The target is the Secretion system C-terminal sorting domain-containing protein of Flavipsychrobacter stenotrophus, possibly just one domain of it.

Target sequence: MNDVTIIPNPAHNIISVQVTNSNTNGTVELINTIGQLVGKQAISSGTTSMDISALPTGLYIAVVHVNGAMVVKKVQKL

Starting nanobody, numbered sequentially along the chain: QVQLVESGGGSVQAGGSLRLSCAASGYTYSIVGMAWFRQAPGKGDERVAVIFLFVDVTNYADSVKGRFTISQDNAKNTVYLQMNSLKPEDTALYYCASRVLRAYEEEPYNWGQGTQVTVSS

A model of the two together, with the target as the first chain:
Amino acid sequence: MNDVTIIPNPAHNIISVQVTNSNTNGTVELINTIGQLVGKQAISSGTTSMDISALPTGLYIAVVHVNGAMVVKKVQKL
Amino acid sequence: QVQLVESGGGSVQAGGSLRLSCAASGYTYSIVGMAWFRQAPGKGDERVAVIFLFVDVTNYADSVKGRFTISQDNAKNTVYLQMNSLKPEDTALYYCASRVLRAYEEEPYNWGQGTQVTVSS
Repeated sequence: MNDVTIIPNPAHNIISVQVTNSNTNGTVELINTIGQLVGKQAISSGTTSMDISALPTGLYIAVVHVNGAMVVKKVQKL
Repeated sequence: QVQLVESGGGSVQAGGSLRLSCAASGYTYSIVGMAWFRQAPGKGDERVAVIFLFVDVTNYADSVKGRFTISQDNAKNTVYLQMNSLKPEDTALYYCASRVLRAYEEEPYNWGQGTQVTVSS
């Protein structure tokens, strides 16, 4: 339904959250594999950058709430 | 406004198996993960297993790894904990939590009453 892309993946320091619906506002939340919230940022249509340089290397789950919907992506931090 | 109901507890001899269920109802569309916790008498809570819905990512406490499996029923907002090769030290009140913990500072927002598991030697 909503096209949400998170790049690069894997990522070192910065991820870009891309949403193609021009009328959409929302949030992205990053969660580690034990369920702790480790990052949160507002997003708008187009591209939003999120700095992950402080996060340890590992797998993270990105939860994107946009336009009343939830999109979940895996993010590999290097 | 999420309500969680655990079931499937009971008494079993060491080496046995039990399957716990956690059914979520109410405002469930905001749930991104579910976790099982346990509390033995006189001890703090231990996070036993976590599952992240939609991406099939799981995590287990070392004490249960290889013996317990967390899984989900996509159609019904139900999460299961299959517990095999049970030991007396697994005796505890088991409860589920719907909102995964935020970094370091937050307790689970919603949990059920729990279901007792008792493992006799």

Every structure, and every gain, loss or tie described here, is estimated by computation rather than measured.

## Trial 1: G33L/L101F

Neither the binder's Gly33, in CDR1, nor its Leu101, in CDR3, makes steady contact with the target. What happens when both grow?

Prediction: The nanobody binds far more tightly, and this becomes the running best. Leu33 rests on target Gly35. Phe101 lies against target Glu29, Ile31 and Leu37, its backbone hydrogen-bonding to His65. Binder Asn59 gains a hydrogen bond to target Thr33, while binder Phe52 leaves Gly35. Burying more nonpolar surface probably explains the gain, though neither substitution can be credited alone.

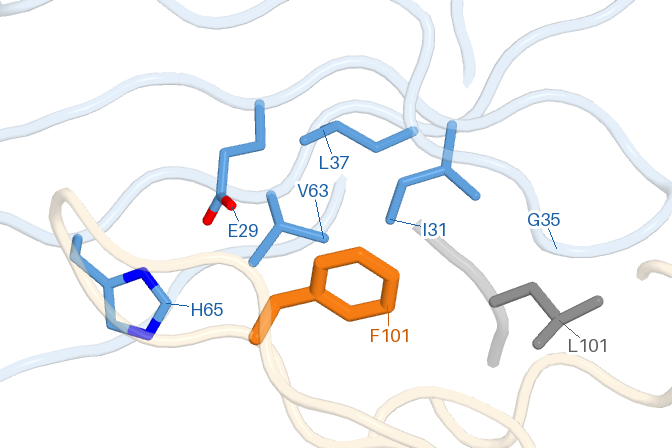
L101F near target Glu29, Ile31, Gly35, Leu37, Val63 and His65, with the old binder laid onto the new pose, the old side chain gray, the new orange and target residues blue. Here and below, any dashes link polar atoms that lie close in one sampled model; a bond that most other predictions lack is treated as absent in the text.

## Trial 2: F54V/V55F

In CDR2, Phe54 covers target Met70 and Val72, and Val55 meets target Lys74. Can the two side chains trade places?

Prediction: The swap is unfavorable. Phe55 reaches target Ile61, Val72, Lys73 and Lys74, but Val54 keeps only Val72, and binder Val57 loses Lys74. The ring's new contacts apparently do not repay those given up.

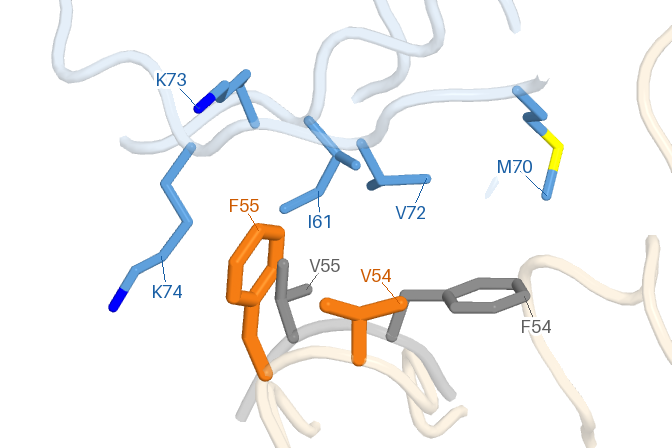
F54V/V55F beside target Ile61, Met70, Val72, Lys73 and Lys74.

## Trial 3: F52E/Y104F

Phe52 of CDR2 sits against target Ile31, Thr33 and Ile61, and Tyr104 of CDR3 against target Thr27. What follows if the first becomes acidic and the second loses its hydroxyl?

Prediction: The complex is greatly destabilized. The variant cannot be placed reliably, so its contacts are unknown. A plausible cause is the cost of burying a charge between isoleucines.

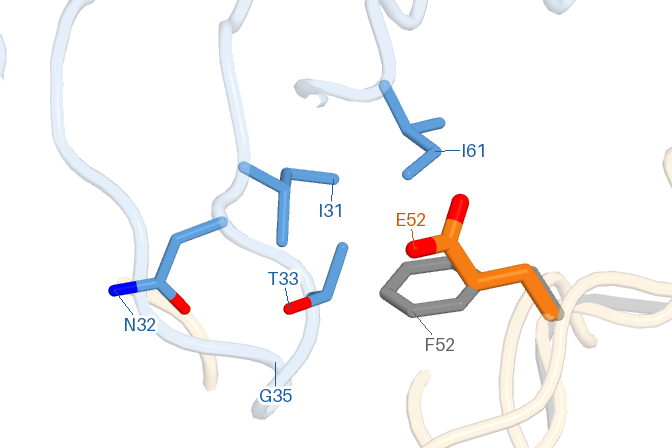
F52E, with the variant laid onto the earlier pose, near target Ile31, Asn32, Thr33, Gly35 and Ile61.

## Trial 4: Y29F/E105F

Tyr29 of CDR1 only grazes target Met70, and Glu105 of CDR3 only grazes target Glu29 and Lys40. Does phenylalanine at both positions make a difference?

Prediction: Binding is essentially unchanged, and the running best stays. Both rings remain at the fringe of the same target residues, probably too exposed to bury much surface.

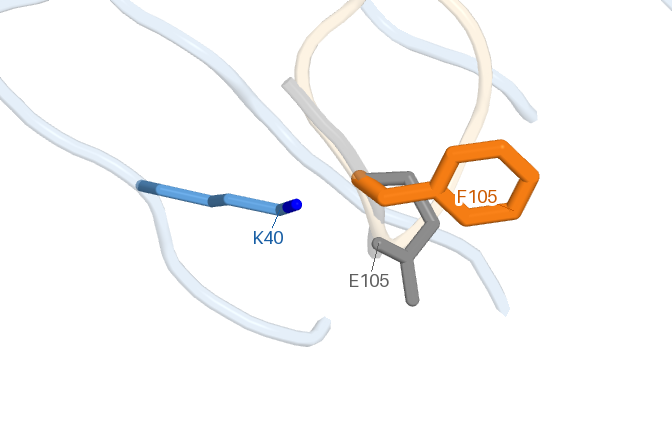
E105F beside target Lys40.

## Trial 5: Y104F/E105R

Binder Tyr104 leans on target Thr27, while binder Glu105 skirts target Glu29 and Lys40. What does removing the hydroxyl and reversing the charge do?

Prediction: The modelled interface holds about level, and neither substitution is kept. Phe104 touches target Gly26 and Thr27, and Arg105 just brushes Lys40. The hydroxyl and the acid both seem dispensable, which points to F52E as the likelier problem in trial 3.

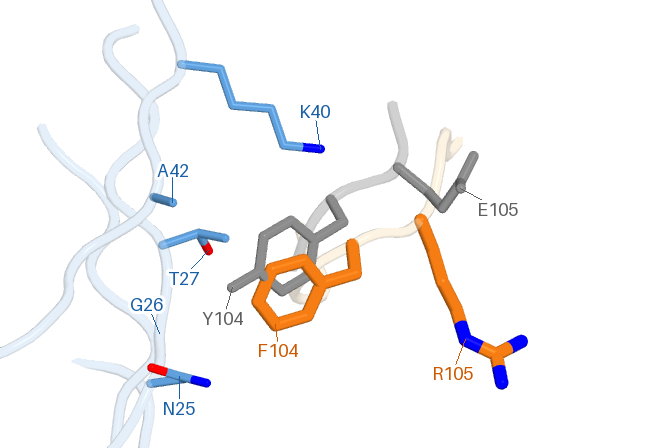
Y104F/E105R near target Asn25, Gly26, Thr27, Lys40 and Ala42.

## Trial 6: V55Q/E106F

Binder Val55 contacts target Lys74, and Glu106 of CDR3 contacts target Leu37. How do an amide and an aromatic ring fare in their places?

Prediction: The variant binds more weakly. Gln55 spreads over target Ile61, Val72, Lys73 and Lys74 and hydrogen-bonds to the Val72 backbone, and binder Phe101 gains contact with target His65. Phe106, however, only skims target Gly35 and Leu37. The looser fit at 106, or the cost of stripping water from the amide, may outweigh the new bond.

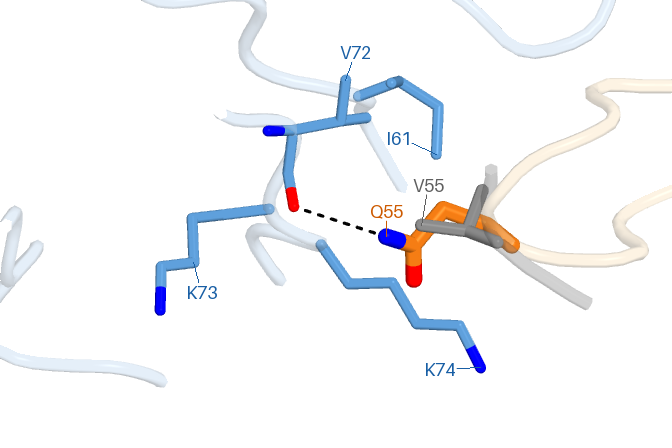
V55Q beside target Ile61, Val72, Lys73 and Lys74.

## Trial 7: F52I/F54Y

Binder Phe52 spans target Ile31, Thr33 and Ile61, and binder Phe54 lies over target Met70 and Val72. Will isoleucine and tyrosine serve as well?

Prediction: The modelled interface deteriorates. Tyr54 keeps the old partners, but Ile52 reaches only Ile61. Binder Val55, Val57 and Asn59 pick up target Ile61, Thr33 and Ile34 respectively, while framework Arg47 loses its hydrogen bond to the Ile34 backbone. Isoleucine probably leaves part of the ring's space unfilled.

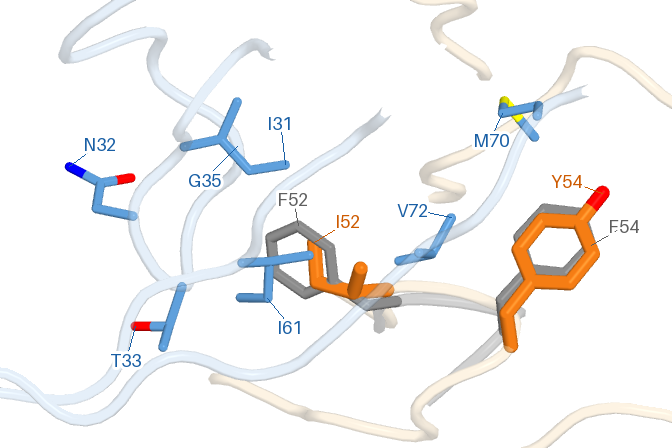
F52I/F54Y among target Ile31, Asn32, Thr33, Gly35, Ile61, Met70 and Val72.

## Trial 8: V32L/E106D

Val32 of CDR1 nestles against target Val63 and Met70, and binder Glu106 against target Leu37. What if the first gains a carbon and the second loses one?

Prediction: The pair destabilizes the complex. Leu32 keeps only Val63, and Asp106 hardly reaches Leu37. Binder Leu33 leaves target Gly35, and binder Phe101 trades target Ile31 for His65. Leucine may displace its neighbors, and as in trial 6, a weakened contact between position 106 and Leu37 may contribute.

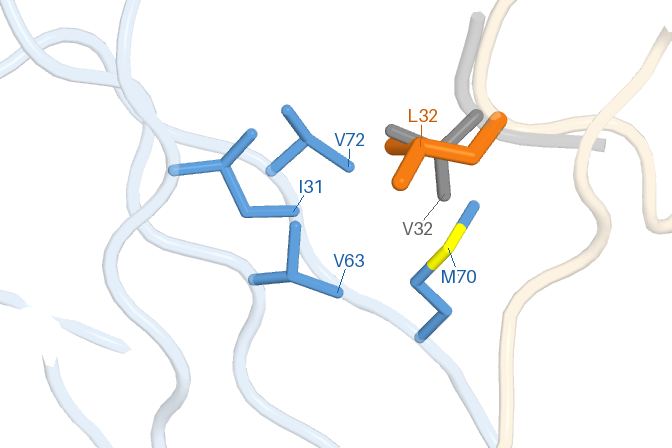
V32L near target Ile31, Val63, Met70 and Val72.

## Trial 9: F52Y/R99K

Binder Phe52 contacts target Ile31, Thr33 and Ile61, and Arg99 of CDR3 hydrogen-bonds to the backbone of target Gly35. How do two conservative substitutions play out?

Prediction: Binding is much weaker. Tyr52 keeps the ring's contacts and adds hydrogen bonds to the backbone of target Asn32 and Gly35, and Lys99 still bonds to Gly35. Yet binder Leu33 and Val50 lose target Gly35 and Ile34 respectively. Accommodating the hydroxyl may disturb the fit around this target loop, though the lysine could also be responsible.

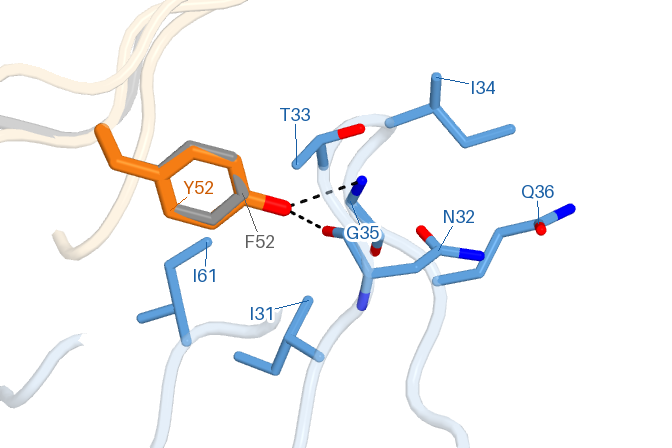
F52Y among target Ile31, Asn32, Thr33, Ile34, Gly35, Gln36 and Ile61.

## Trial 10: F52L/E105K

Binder Phe52 bridges target Ile31, Thr33 and Ile61, whereas binder Glu105 lightly touches target Glu29 and Lys40. What do leucine and lysine bring?

Prediction: The change is strongly unfavorable. Leu52 retains only Thr33, and Lys105 stays peripheral. Binder Val55 gains target Ile61, Val57 shifts from target Lys74 to Thr33, and Asn59 shifts its packing from Thr33 to Ile34. Binder Arg47 loses its backbone bond to Ile34. Since position 105 tolerates arginine in trial 5, losing the ring at 52 is the likelier cause.

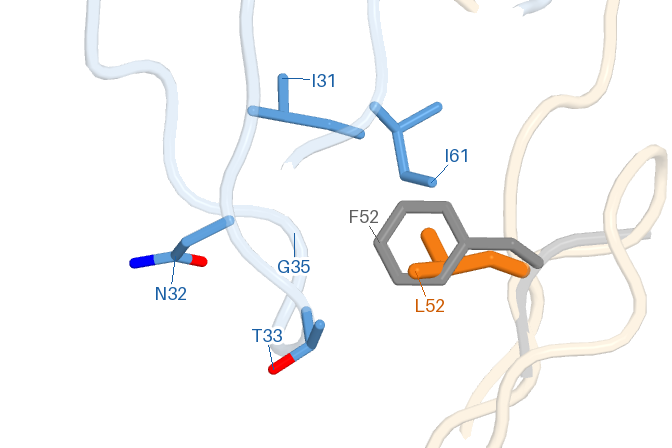
F52L near target Ile31, Asn32, Thr33, Gly35 and Ile61.

## Trial 11: S30A/Y109W

Ser30 of CDR1 makes glancing contact with target Met70, as Tyr109 of CDR3 does with target Ile34 and Gly35. What comes of shrinking one and enlarging the other?

Prediction: The modelled interface improves, and this variant becomes the running best. Trp109 settles onto Gly35, while Ala30 stays marginal. Binder Val55 gains target Ile61, and the backbone of binder Ala103 hydrogen-bonds to target Lys40. Glycine leaves its backbone open to a broad ring, so tryptophan is a plausible source of the gain, although it is not tested alone.

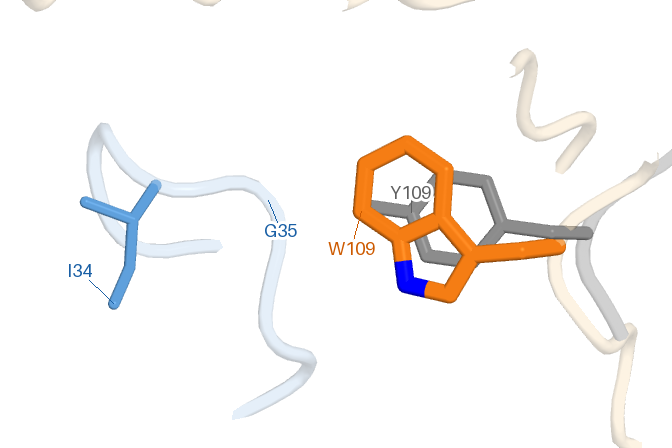
Y109W beside target Ile34 and Gly35.

## Trial 12: N59R/R102K

Asn59 of CDR2 both touches and hydrogen-bonds to target Thr33. Arg102 of CDR3 hovers near target Glu29, Lys40 and His65. How do arginine and lysine perform here?

Prediction: The complex is much less stable. Arg59 touches Thr33 without the hydrogen bond, and Lys102 only grazes Glu29 and His65. Binder Val50, Val55 and Ala103 lose target Ile34, Ile61 and Thr27 respectively. Arginine may be too long for the bond asparagine makes, though the change at 102 could also matter.

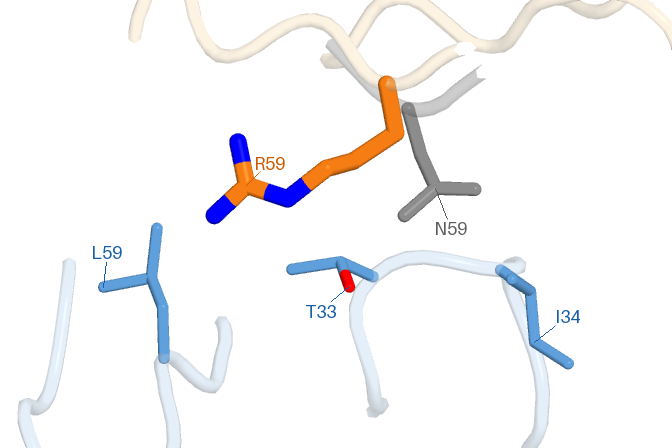
N59R near target Thr33, Ile34 and Leu59.

## Trial 13: F52M/V55M

Binder Phe52 rests on target Ile31, Thr33 and Ile61, and binder Val55 now meets target Ile61, Val72, Lys73 and Lys74. Can methionine stand in for both?

Prediction: The variant binds far more weakly, and no trustworthy arrangement of the complex emerges. With no contacts to inspect, one can only suspect that flexible chains hold CDR2 less firmly than a ring and a compact branched residue.

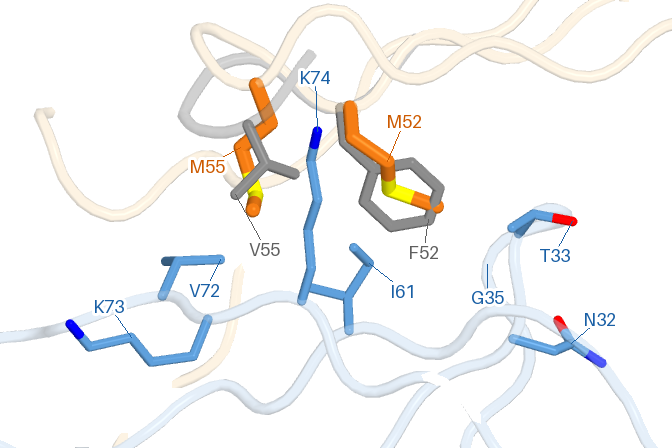
F52M/V55M with target Asn32, Thr33, Gly35, Ile61, Val72, Lys73 and Lys74.

## Trial 14: F52M/F54E

The binder's Phe52 covers target Ile31, Thr33 and Ile61, and its Phe54 covers target Met70 and Val72. What happens with methionine and glutamate instead?

Prediction: The modelled interface deteriorates sharply. Met52 keeps the ring's partners, but Glu54 loses Met70, and binder Ala103 loses target Thr27. An acid probably suits this nonpolar patch poorly, and methionine may touch the same residues as phenylalanine without filling the space as well.

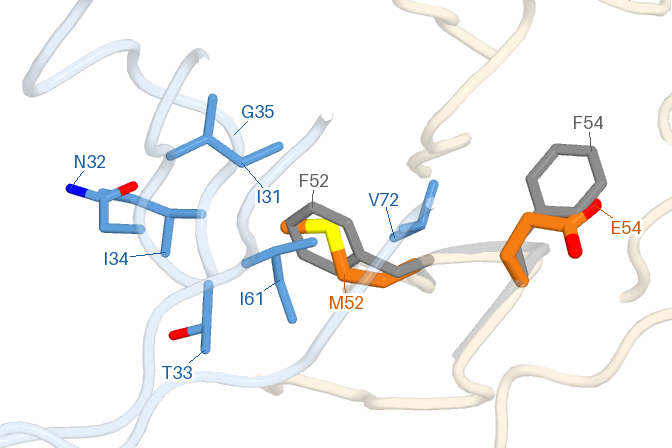
F52M/F54E among target Ile31, Asn32, Thr33, Ile34, Gly35, Ile61 and Val72.

## Trial 15: V57F/F101Y

Val57 of CDR2 contacts target Thr33, Leu59, Ile61 and Lys74. Binder Phe101 lies on target Glu29, Ile31 and Leu37, with a backbone bond to His65. Is there room for larger side chains at both?

Prediction: The pair is highly unfavorable. Phe57 keeps only Thr33 and Leu59. Tyr101 retains Ile31 and the His65 bond, but trades Glu29 and Leu37 for target Val63 and a hydrogen bond to the Gly35 backbone. Binder Val50 and Val55 lose target Ile34 and Ile61 respectively, and Asn59 loses its bond to Thr33. The bulk at 57 may pry CDR2 away, while the hydroxyl may redirect the ring at 101.

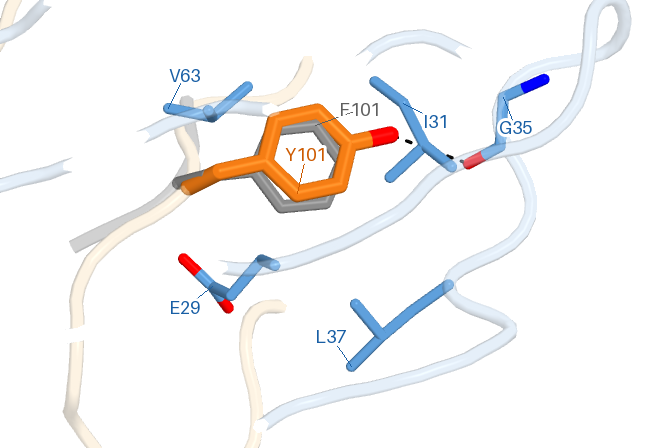
F101Y near target Glu29, Ile31, Gly35, Leu37 and Val63.

## Trial 16: V55M/R102S

Binder Val55 sits among target Ile61, Val72, Lys73 and Lys74, and binder Arg102 lies loosely by target Glu29, Lys40 and His65. What if the first lengthens and the second shortens?

Prediction: Binding weakens greatly. Met55 keeps valine's partners and Ser102 stays marginal, but binder Phe54 comes off target Met70 and Val72, and Leu33 comes off target Gly35. The longer chain may displace the neighboring ring. Arg102, also replaced in trial 12, may matter more than its light contacts suggest.

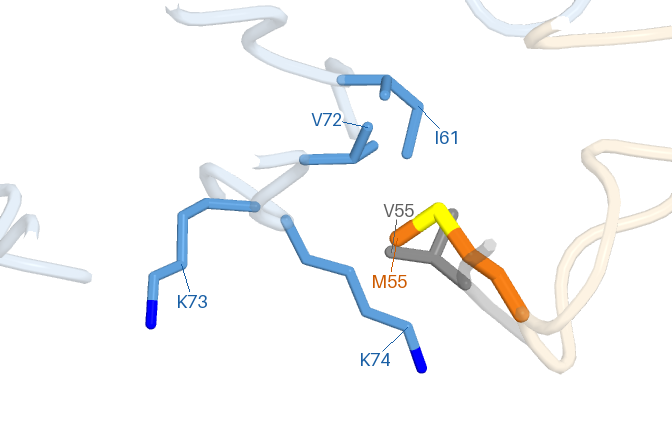
V55M beside target Ile61, Val72, Lys73 and Lys74.

## Trial 17: V55I/F101L

Binder Val55 adjoins target Ile61, Val72, Lys73 and Lys74, and binder Phe101 adjoins target Glu29, Ile31 and Leu37, bonding to His65 through its backbone. How does isoleucine at 55 combine with the original leucine at 101?

Prediction: The complex is strongly destabilized. Ile55 keeps the same partners, and Leu101 exchanges Leu37 for target Val63. Binder Val57 loses target Lys74, Leu33 loses target Gly35, and Arg99 loses its bond to that glycine. This fits a need for the ring at 101, as trial 1 suggests, though crowding at 55 may contribute.

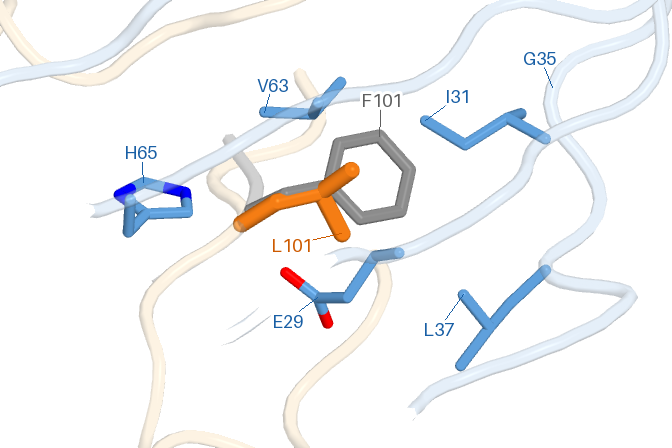
F101L near target Glu29, Ile31, Gly35, Leu37, Val63 and His65.

## What the target wants

The best design overall comes from trial 11. It carries S30A/G33L/L101F/Y109W and is predicted, with a confidently modelled interface, to bind far more tightly than the starting nanobody.

Final sequence: QVQLVESGGGSVQAGGSLRLSCAASGYTYAIVLMAWFRQAPGKGDERVAVIFLFVDVTNYADSVKGRFTISQDNAKNTVYLQMNSLKPEDTALYYCASRVFRAYEEEPWNWGQGTQVTVSS

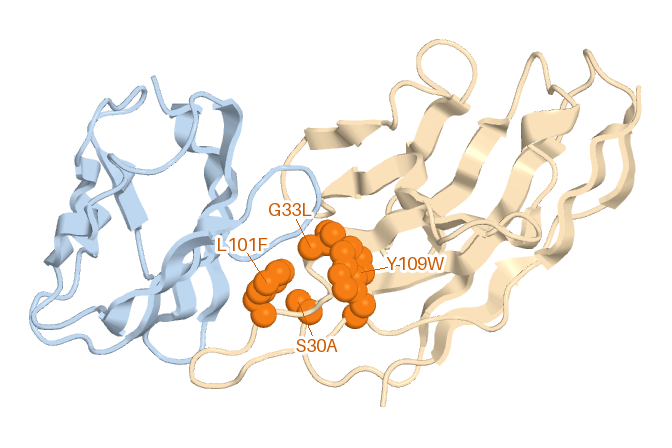
The final complex, with the target pale blue, the binder pale orange and the side chains that differ from the start as orange spheres.

Because the substitutions come in pairs, preferences at single positions are inferences. The predictions favor phenylalanines on the target's nonpolar strands: binder Phe52 on Ile31 and Ile61, Phe54 on Met70 and Val72, and Phe101 on Ile31 and the adjoining Leu37. Between them they favor compact valines at binder positions 32, 55 and 57.

Around the target's Thr33–Gly35 loop, they favor nonpolar cover from binder Leu33, Val50 and Trp109, together with hydrogen bonds from Arg47, Asn59 and Arg99. Binder Glu106 and Arg102 seem worth keeping, whereas positions 29 and 105 appear tolerant and 104 accepts phenylalanine.

The predictions argue against replacing Phe52, putting acids on the nonpolar patches, enlarging the valines, and adding a hydrogen bond at the expense of the surrounding fit.